The surface this binder covers is one face of a putative pre-16S rRNA nuclease from Actinomycetes. It combines a helix carrying both charged and greasy side chains with strands whose exposed backbone can pair with a binder. The binder is an 81-residue minibinder. Nothing here was measured: the structures are computed, and every call on binding rests on how the interface looked in them.

Target sequence: MTSRVSFAVDYGARRIGVARCDSDRILALPVATITADKYGGHLDELMDLIAEYEVSDVFVGLPSHLSGAEGASADAARRFARALARRIAQPVRLIDERLTTVQAHAQLSEAGRSSRDRRSVIDQASAVILLEHVLETERRTGAIPGRLVA

Starting binder sequence: DDDDSSNVIPDMRYLYVDDKIRAFLQKFRKGDIWYFMLFVFKGKLLIHVEYAKKTDDEKEVEEARKFMEKIAKKIVKELKQ

Predicted starting complex, target first:
Amino acid sequence: MTSRVSFAVDYGARRIGVARCDSDRILALPVATITADKYGGHLDELMDLIAEYEVSDVFVGLPSHLSGAEGASADAARRFARALARRIAQPVRLIDERLTTVQAHAQLSEAGRSSRDRRSVIDQASAVILLEHVLETERRTGAIPGRLVA
Amino acid sequence: DDDDSSNVIPDMRYLYVDDKIRAFLQKFRKGDIWYFMLFVFKGKLLIHVEYAKKTDDEKEVEEARKFMEKIAKKIVKELKQ
Repeated sequence: MTSRVSFAVDYGARRIGVARCDSDRILALPVATITADKYGGHLDELMDLIAEYEVSDVFVGLPSHLSGAEGASADAARRFARALARRIAQPVRLIDERLTTVQAHAQLSEAGRSSRDRRSVIDQASAVILLEHVLETERRTGAIPGRLVA
Repeated sequence: DDDDSSNVIPDMRYLYVDDKIRAFLQKFRKGDIWYFMLFVFKGKLLIHVEYAKKTDDEKEVEEARKFMEKIAKKIVKELKQ
């Protein structure tokens, strides 16, 4: 009985990025992008993933600049985290990790109409980066970062 | 109309990891277009570089990957200074 898998969740109004760590807590990896649903179907999908990966705890970011700020606010992310915490036994923690983004693009003029897969991958990367910061903080301080959701 | 729900899981590879700097490269294909997305971060600073190439030639995909790795190396070198 040795390893623990955490999820990090980058909540947005339209899309939710999900990342996990390995059982040794060395690196973060993408898991999925979930479509946000005003009826809460995304909570069910996330709960299925939490069970699949045998997740031990969940970190929800506040706020995330990589998600494209699709109407999500700190209040929306807090409400999401509270709703998740009511549905699962695992601890849910809020992480206040803001990034200053500098983007540089190297693009060819070749046709690429669809950006939905691109946006999905970016949301997953946001969750990966969030979890990487969690793991770094844990290594540096010896403590689990974030504020437990009541 | 394209579906907003997409669950592409990219091929991800860490290119650089130390106590302060992380760099990873994600690649995925949609049809005959390959997307390469480089993320380099140090603390709260994030650098995001994208490269897209329309090709079905695996040699060109490998050349694009190596091109992105060279960019990552240069960025990491600058962030160390």

On the target, the helix runs through Arg116, Asp117, Arg118, Val121, Ala125, Ile129 and Glu132. The strand from Pro30 to Thr35 lies under the binder's first loop, and the strand from Val102 to Gln107 pairs with the binder's fourth strand. In the starting model, binder residues Phe24, Phe28, Met37, Phe39 and Phe41 packed on the helix, while Lys30 and Glu50 formed salt bridges with Asp117 and Arg118.

### Alanine in place of Ser5

Ser5 sat in the binder's first loop and only grazed target Thr35.

Variant with alanine at position 5, target affinity versus the baseline: predicted far higher. The change was carried forward. Ala5 packed on Thr33, Ile34 and Thr35, and its backbone hydrogen-bonded to Thr35. Nearby, binder Asp3 gained a salt bridge with target Arg14. A small, nonpolar side chain probably suits this close contact.

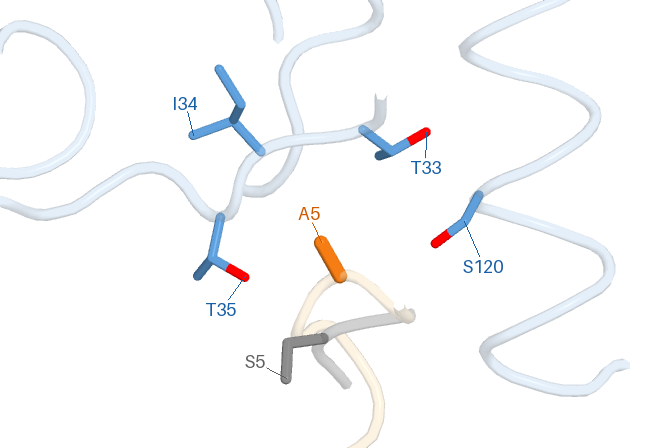
Alanine in place of Ser5, near target Thr33, Ile34, Thr35 and Ser120, with the old side chain gray, the new one orange and the target blue. In every panel, a dashed line is a polar contact in that particular model; only those that persist from model to model count as bonds in the text.

### Serine in place of His48

His48, on the fourth strand, packed on target His105 and Ile122, while its backbone paired with Ala104 and Ala106.

Basically, serine here pushed predicted binding sharply downward, so the baseline stayed put. The model never settled on a convincing placement for the binder, so there were no reliable new contacts to read and the cause stays open.

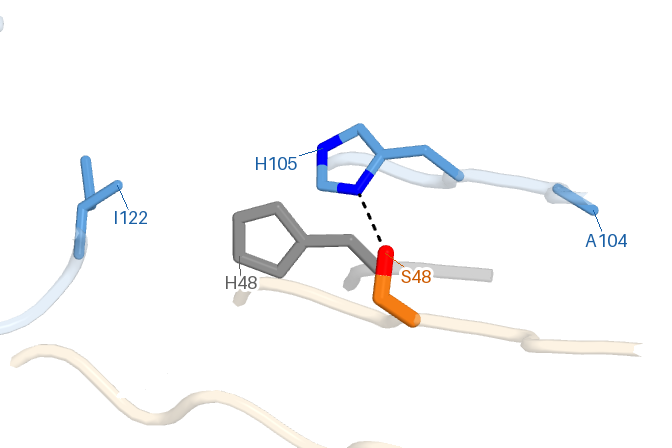
Serine in place of His48, with target Ala104, His105 and Ile122.

### Changes at Asp18, Lys44 and His48

This mutant had serine in place of Asp18, histidine in place of Lys44 and serine in place of His48. Asp18 had no steady target contact, Lys44 brushed Leu99, Thr100 and Thr101, and His48 made the contacts described above.

Predicted binding strength for the triple mutant seemed far lower than for the baseline, which was kept. Again the binder's placement was too uncertain to interpret, and the three changes can't be separated.

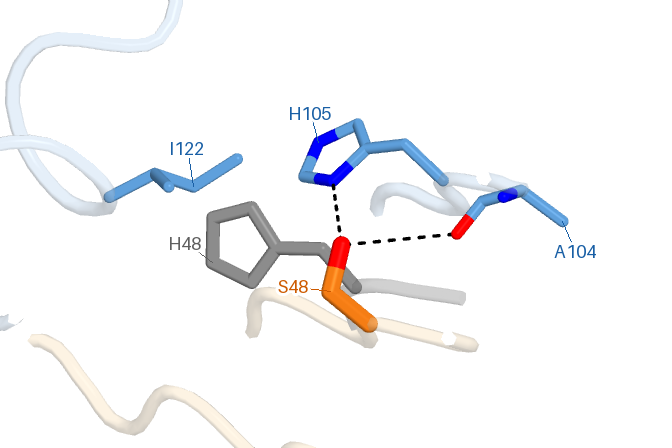
Serine in place of His48 in the triple mutant, with target Ala104, His105 and Ile122.

### Changes at Met12, Phe28 and Tyr51

Here tryptophan came in place of Met12, histidine in place of Phe28 and histidine in place of Tyr51. Met12 packed on target Leu29, Pro30 and Val128; Phe28 on Asp117, Arg118 and Val121; Tyr51 on Leu108 and Ser109.

After these changes, the predicted affinity for the target was much lower, and none was kept. Trp12 moved onto Pro30, Val121, Gln124 and Ala125, His28 kept only Asp117, and His51 kept only Leu108. Swapping Phe28 for a more polar ring may have weakened the greasy packing, but the drop belongs to the set.

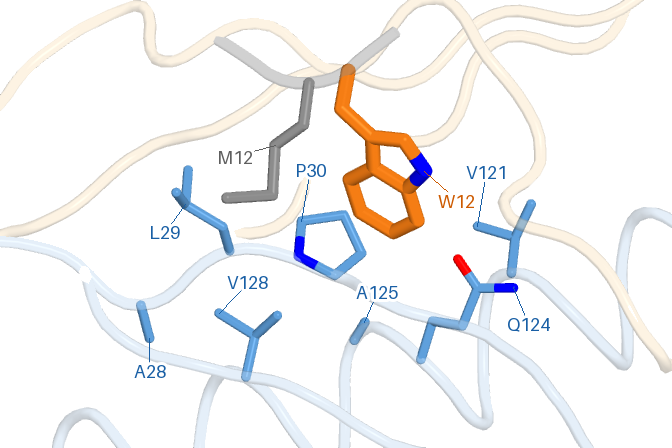
Tryptophan in place of Met12, among target Ala28, Leu29, Pro30, Val121, Gln124, Ala125 and Val128.

### Changes at Gln26 and Ile33

This mutant had methionine in place of Gln26 and threonine in place of Ile33. Gln26 packed on target Val121 alone; Ile33 had no steady contact.

Entry for the double mutant, verdict: improved binder, by a plain predicted margin. Both changes joined the baseline. Met26 reached Pro30 and Ala125 as well as Val121, while Thr33 merely grazed Ala111. A flexible, nonpolar side chain likely suits that pocket better than an amide, though the pair was only tested together.

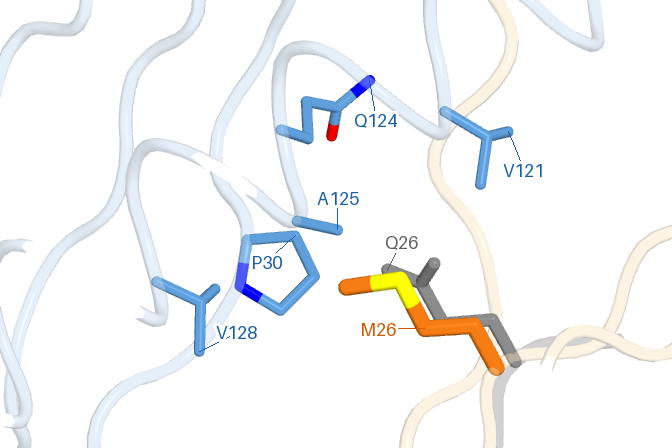
Methionine in place of Gln26, with target Pro30, Val121, Gln124, Ala125 and Val128.

### Changes at Ala5 and Met26

Serine returned in place of Ala5, and phenylalanine came in place of Met26. Ala5 packed on target Thr33 to Thr35; Met26 packed on Pro30, Val121 and Ala125.

Variant with both changes, target affinity versus the baseline: predicted far lower. The baseline stood. Ser5 only skimmed Ser120, whereas Phe26 kept its neighbors and added Gln124. The binder shifted, and Asp3 lost its salt bridge with Arg14. Losing the small nonpolar contact at position 5 may have mattered, but Phe26 can't be cleared.

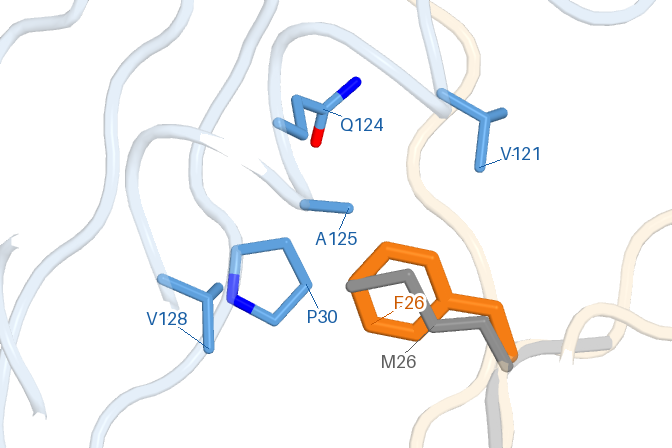
Phenylalanine in place of Met26, with target Pro30, Val121, Gln124, Ala125 and Val128.

### Serine in place of Phe39

Phe39, on the third strand, packed on target Ala125.

Basically, this single change pushed predicted binding far downward, and it was dropped. Ser39 barely met Ile129, and some first-loop contacts also went. Serine is probably too small and polar to replace the aromatic surface.

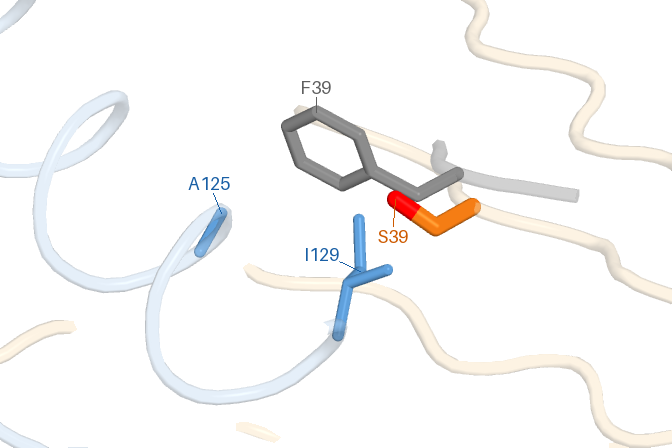
Serine in place of Phe39, with target Ala125 and Ile129.

### Changes at Lys30, Leu46 and Glu50

Leucine came in place of Lys30, tryptophan in place of Leu46 and leucine in place of Glu50. Lys30 had a salt bridge with target Asp117, and Glu50 had one with Arg118. Leu46 packed on Thr100, Gln103 and Ile129.

Predicted binding strength for this mutant seemed far lower than for the baseline, which carried on unchanged. Leu30 still packed on Asp117, Trp46 on Thr101, Gln103 and Ile129, and Leu50 on Gln107. Two charge pairs had vanished, which is a plausible shared cause.

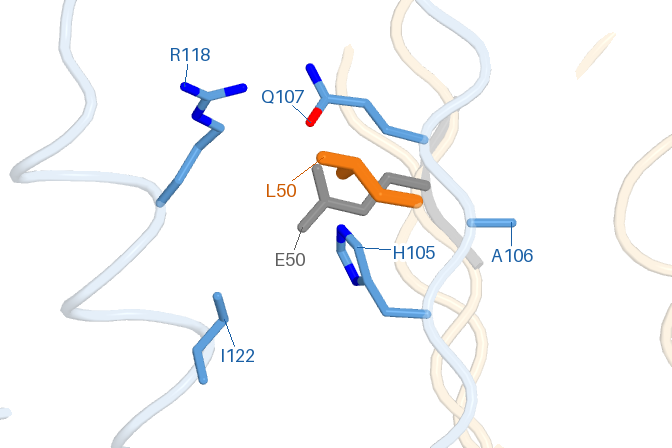
Leucine in place of Glu50, with target His105, Ala106, Gln107, Arg118 and Ile122.

### Changes at Phe28 and Phe39

Threonine came in place of Phe28 and methionine in place of Phe39. Phe28 packed on target Asp117, Arg118 and Val121, and Phe39 on Ala125.

After both changes, the predicted affinity was much lower, so neither was kept. Thr28 touched Ile122, Met39 touched Ile129, and the binder shifted. Losing two aromatic rings from the helix face may explain it, without showing which mattered more.

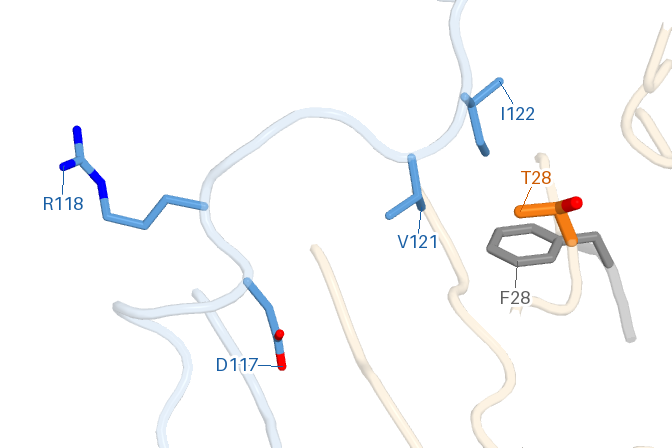
Threonine in place of Phe28, with target Asp117, Arg118, Val121 and Ile122.

### Changes at Val17, Met37 and Lys44

Isoleucine came in place of Val17, phenylalanine in place of Met37 and histidine in place of Lys44. Val17 had no steady contact. Met37 packed on target Arg118, Val121 and Ile122. Lys44 packed on Leu99, and its backbone paired with Thr101 and Val102.

Entry for this triple mutant, verdict: equivalent binder, as predicted. The baseline was retained. Phe37 held the same three residues, and His44 kept the backbone pairing while its side chain hydrogen-bonded to the backbone of Leu99. The key contacts survived, which fits the flat result.

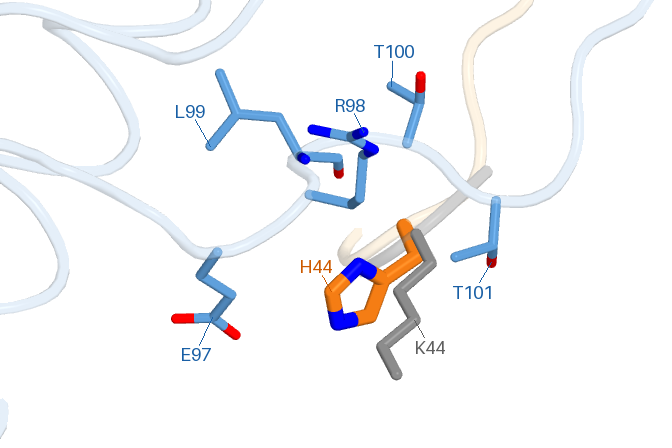
Histidine in place of Lys44, with target Glu97, Arg98, Leu99, Thr100 and Thr101.

### Changes at Met26, Lys44 and Glu63

Phenylalanine came in place of Met26, glutamate in place of Lys44 and lysine in place of Glu63. Met26 and Lys44 made the contacts already described; Glu63 touched nothing on the target.

Variant with these three changes, target affinity versus the baseline: predicted far lower. None was adopted. Phe26 lost Pro30, Glu44 only skimmed Leu99 and Thr100 without the backbone pairing, and Lys63 stayed clear of the target. The lost pairing may have contributed, but Phe26 was present too.

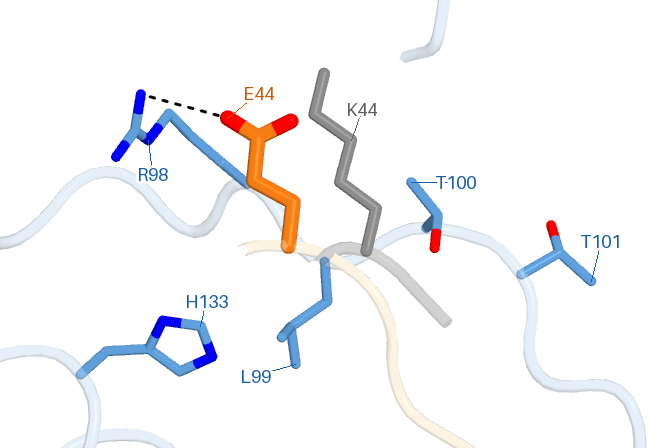
Glutamate in place of Lys44, with target Arg98, Leu99, Thr100, Thr101 and His133.

### Changes at Tyr14 and Ile71

Glutamine came in place of Tyr14 and glutamate in place of Ile71. Tyr14 packed on target Leu27 and Glu132, and its side chain hydrogen-bonded to Glu132 and to the backbone of Ala28. Ile71 grazed Leu108.

Basically, the pair pushed predicted binding nowhere, and the baseline remained. Gln14 kept only Leu27, and Glu71 touched nothing. Binder Arg22 gained a salt bridge with target Glu136, which may have offset the losses.

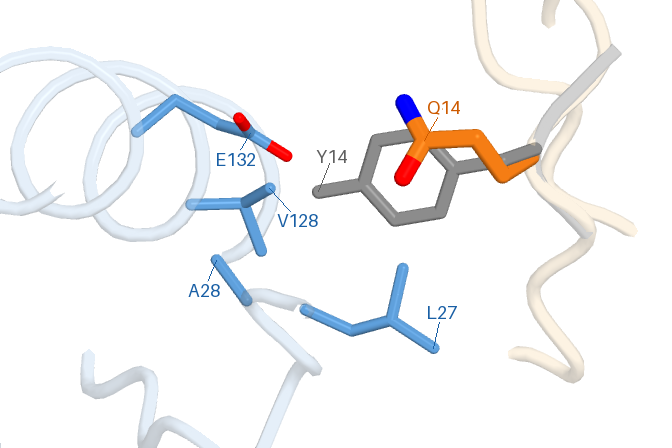
Glutamine in place of Tyr14, with target Leu27, Ala28, Val128 and Glu132.

### Lysine in place of Glu50

Glu50 had a salt bridge with target Arg118 and a side-chain hydrogen bond to His105, and its backbone paired with Ala106 and Leu108.

Predicted binding strength for this mutant seemed far lower than for the baseline, and the change was discarded. Lys50 kept the backbone pairing and found Asp117, but the binder shifted and Asp3 lost Arg14. Placing a positive charge near Arg118 was probably unfavorable.

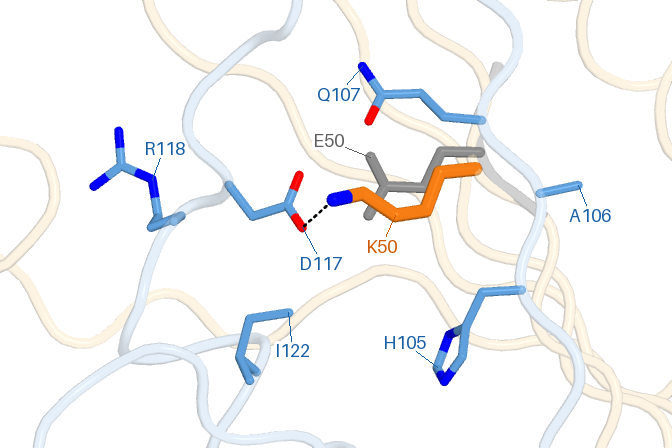
Lysine in place of Glu50, with target His105, Ala106, Gln107, Asp117, Arg118 and Ile122.

### Changes at Asp3, Met37 and Leu46

Arginine came in place of Asp3, glutamate in place of Met37 and tyrosine in place of Leu46. Asp3 had a salt bridge with target Arg14, Met37 packed on Arg118, Val121 and Ile122, and Leu46 packed on Thr100, Gln103 and Ile129 while its backbone paired with Val102 and Ala104.

After these changes, the predicted affinity was much lower, and the baseline held. Arg3 barely met Thr35, Glu37 gained a salt bridge with Arg118 but lost Val121, and Tyr46 made only marginal contacts. Like charges at Arg3 and Arg14 may have hurt, though the three effects are tangled.

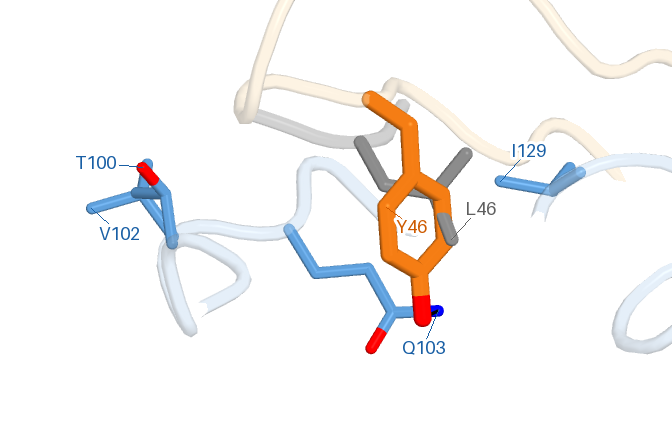
Tyrosine in place of Leu46, with target Thr100, Val102, Gln103 and Ile129.

### Changes at Asp1, Ile9 and His48

Asparagine came in place of Asp1, valine in place of Ile9 and serine in place of His48. Asp1 grazed target Arg116, Ile9 packed on Val31, and His48 packed on His105 and Ile122 alongside its backbone pairing.

Entry for this mutant, verdict: improved binder, by a plain predicted margin. All three changes were carried forward. Asn1 still grazed Arg116, and Val9 added Pro30. Ser48 kept the backbone pairing and hydrogen-bonded to His105. That polar contact may help, but serine had failed here before Met26 and Thr33 were in place, so its effect seems to depend on context.

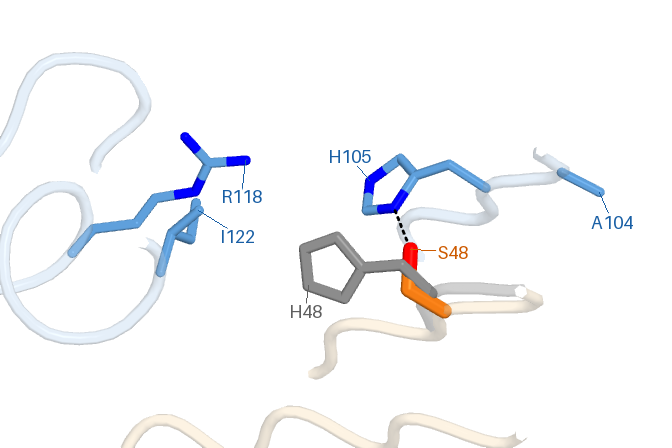
Serine in place of His48, with target Ala104, His105, Arg118 and Ile122.

### Serine in place of Asp18

Asp18 sat in a loop with no steady target contact.

Variant with serine at position 18, target affinity versus the baseline: predicted similar. The change was not kept. Ser18 touched nothing either, and small contact changes elsewhere didn't add up to a gain. Its distance from the target probably explains the indifference.

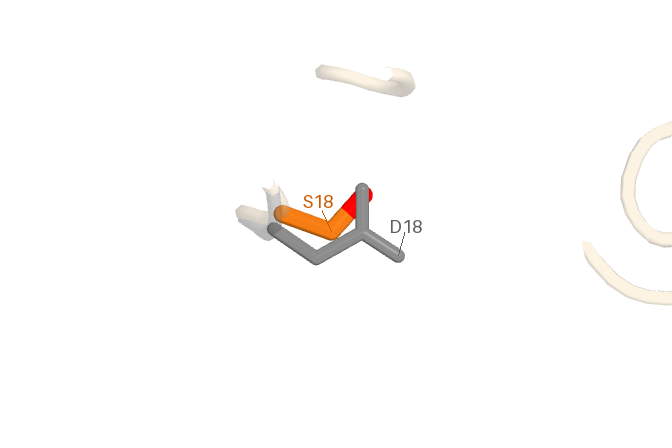
Serine in place of Asp18, with no target residue close enough to be drawn.

### Changes at Asp4 and Ser48

Threonine came in place of Asp4 and valine in place of Ser48. Asp4 packed on target Thr35, with its backbone hydrogen-bonded to Arg116. Ser48 paired through its backbone with Ala104 and Ala106 and hydrogen-bonded to His105.

Basically, the two changes pushed predicted binding nowhere, so the baseline was left alone. Thr4 kept its contacts and added a side-chain hydrogen bond to Arg116. Val48 kept the pairing but packed on His105 instead of hydrogen-bonding. The preserved backbone contacts fit the level result.

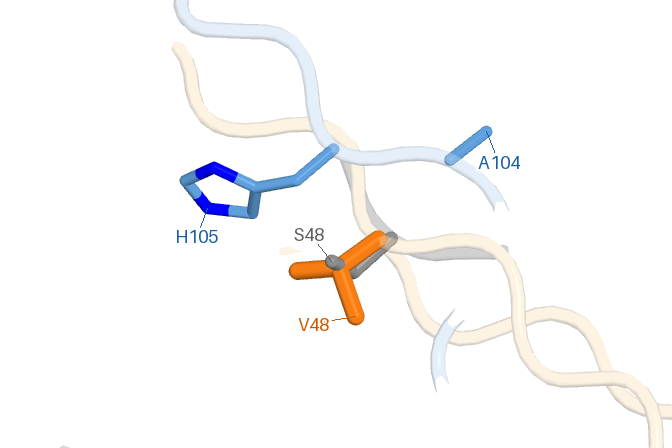
Valine in place of Ser48, with target Ala104 and His105.

### The final design

The best design was the mutant with asparagine at 1, valine at 9 and serine at 48, built on Ala5, Met26 and Thr33. Its predicted binding was far stronger than the starting design's.

Final binder sequence: NDDDASNVVPDMRYLYVDDKIRAFLMKFRKGDTWYFMLFVFKGKLLISVEYAKKTDDEKEVEEARKFMEKIAKKIVKELKQ

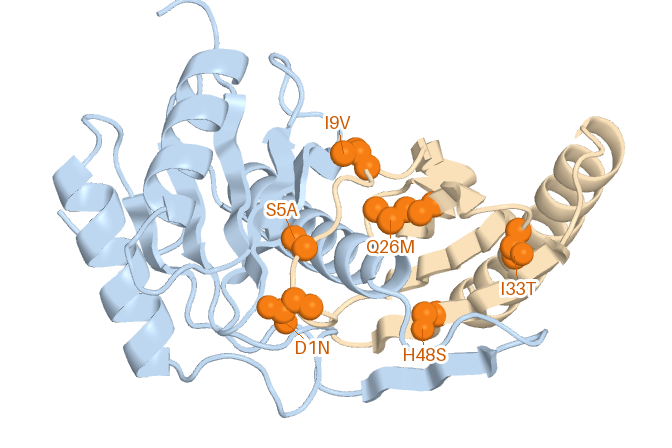
The whole final complex, target pale blue and binder pale orange, with side chains that differ from the start shown as orange spheres.

### What this target wants from a binder

The predictions favor a small, nonpolar residue at binder position 5, against target Thr33 to Thr35; alanine there has the clearest support. Keep Asp3 facing Arg14, though arginine there was only tested in company.

Against the target helix, they favor greasy side chains: methionine at 26, phenylalanine at 28 and 39, and methionine or phenylalanine at 37. Serine at 39 failed on its own. Phenylalanine at 26 appeared only in losing combinations, so treat it with caution rather than as ruled out.

Match the charges. Glutamate at 50 suits Arg118, and lysine there failed alone. Lysine at 30 pairs with Asp117, but its loss was never isolated.

Along the strand from Val102 to Gln107, preserve the backbone pairing and keep leucine at 46. Position 48 took serine or valine in the later background, yet serine failed in the earlier one, so test it in context. Position 44 tolerated histidine, while glutamate came with a loss. Position 18 is far enough away to spend on other needs.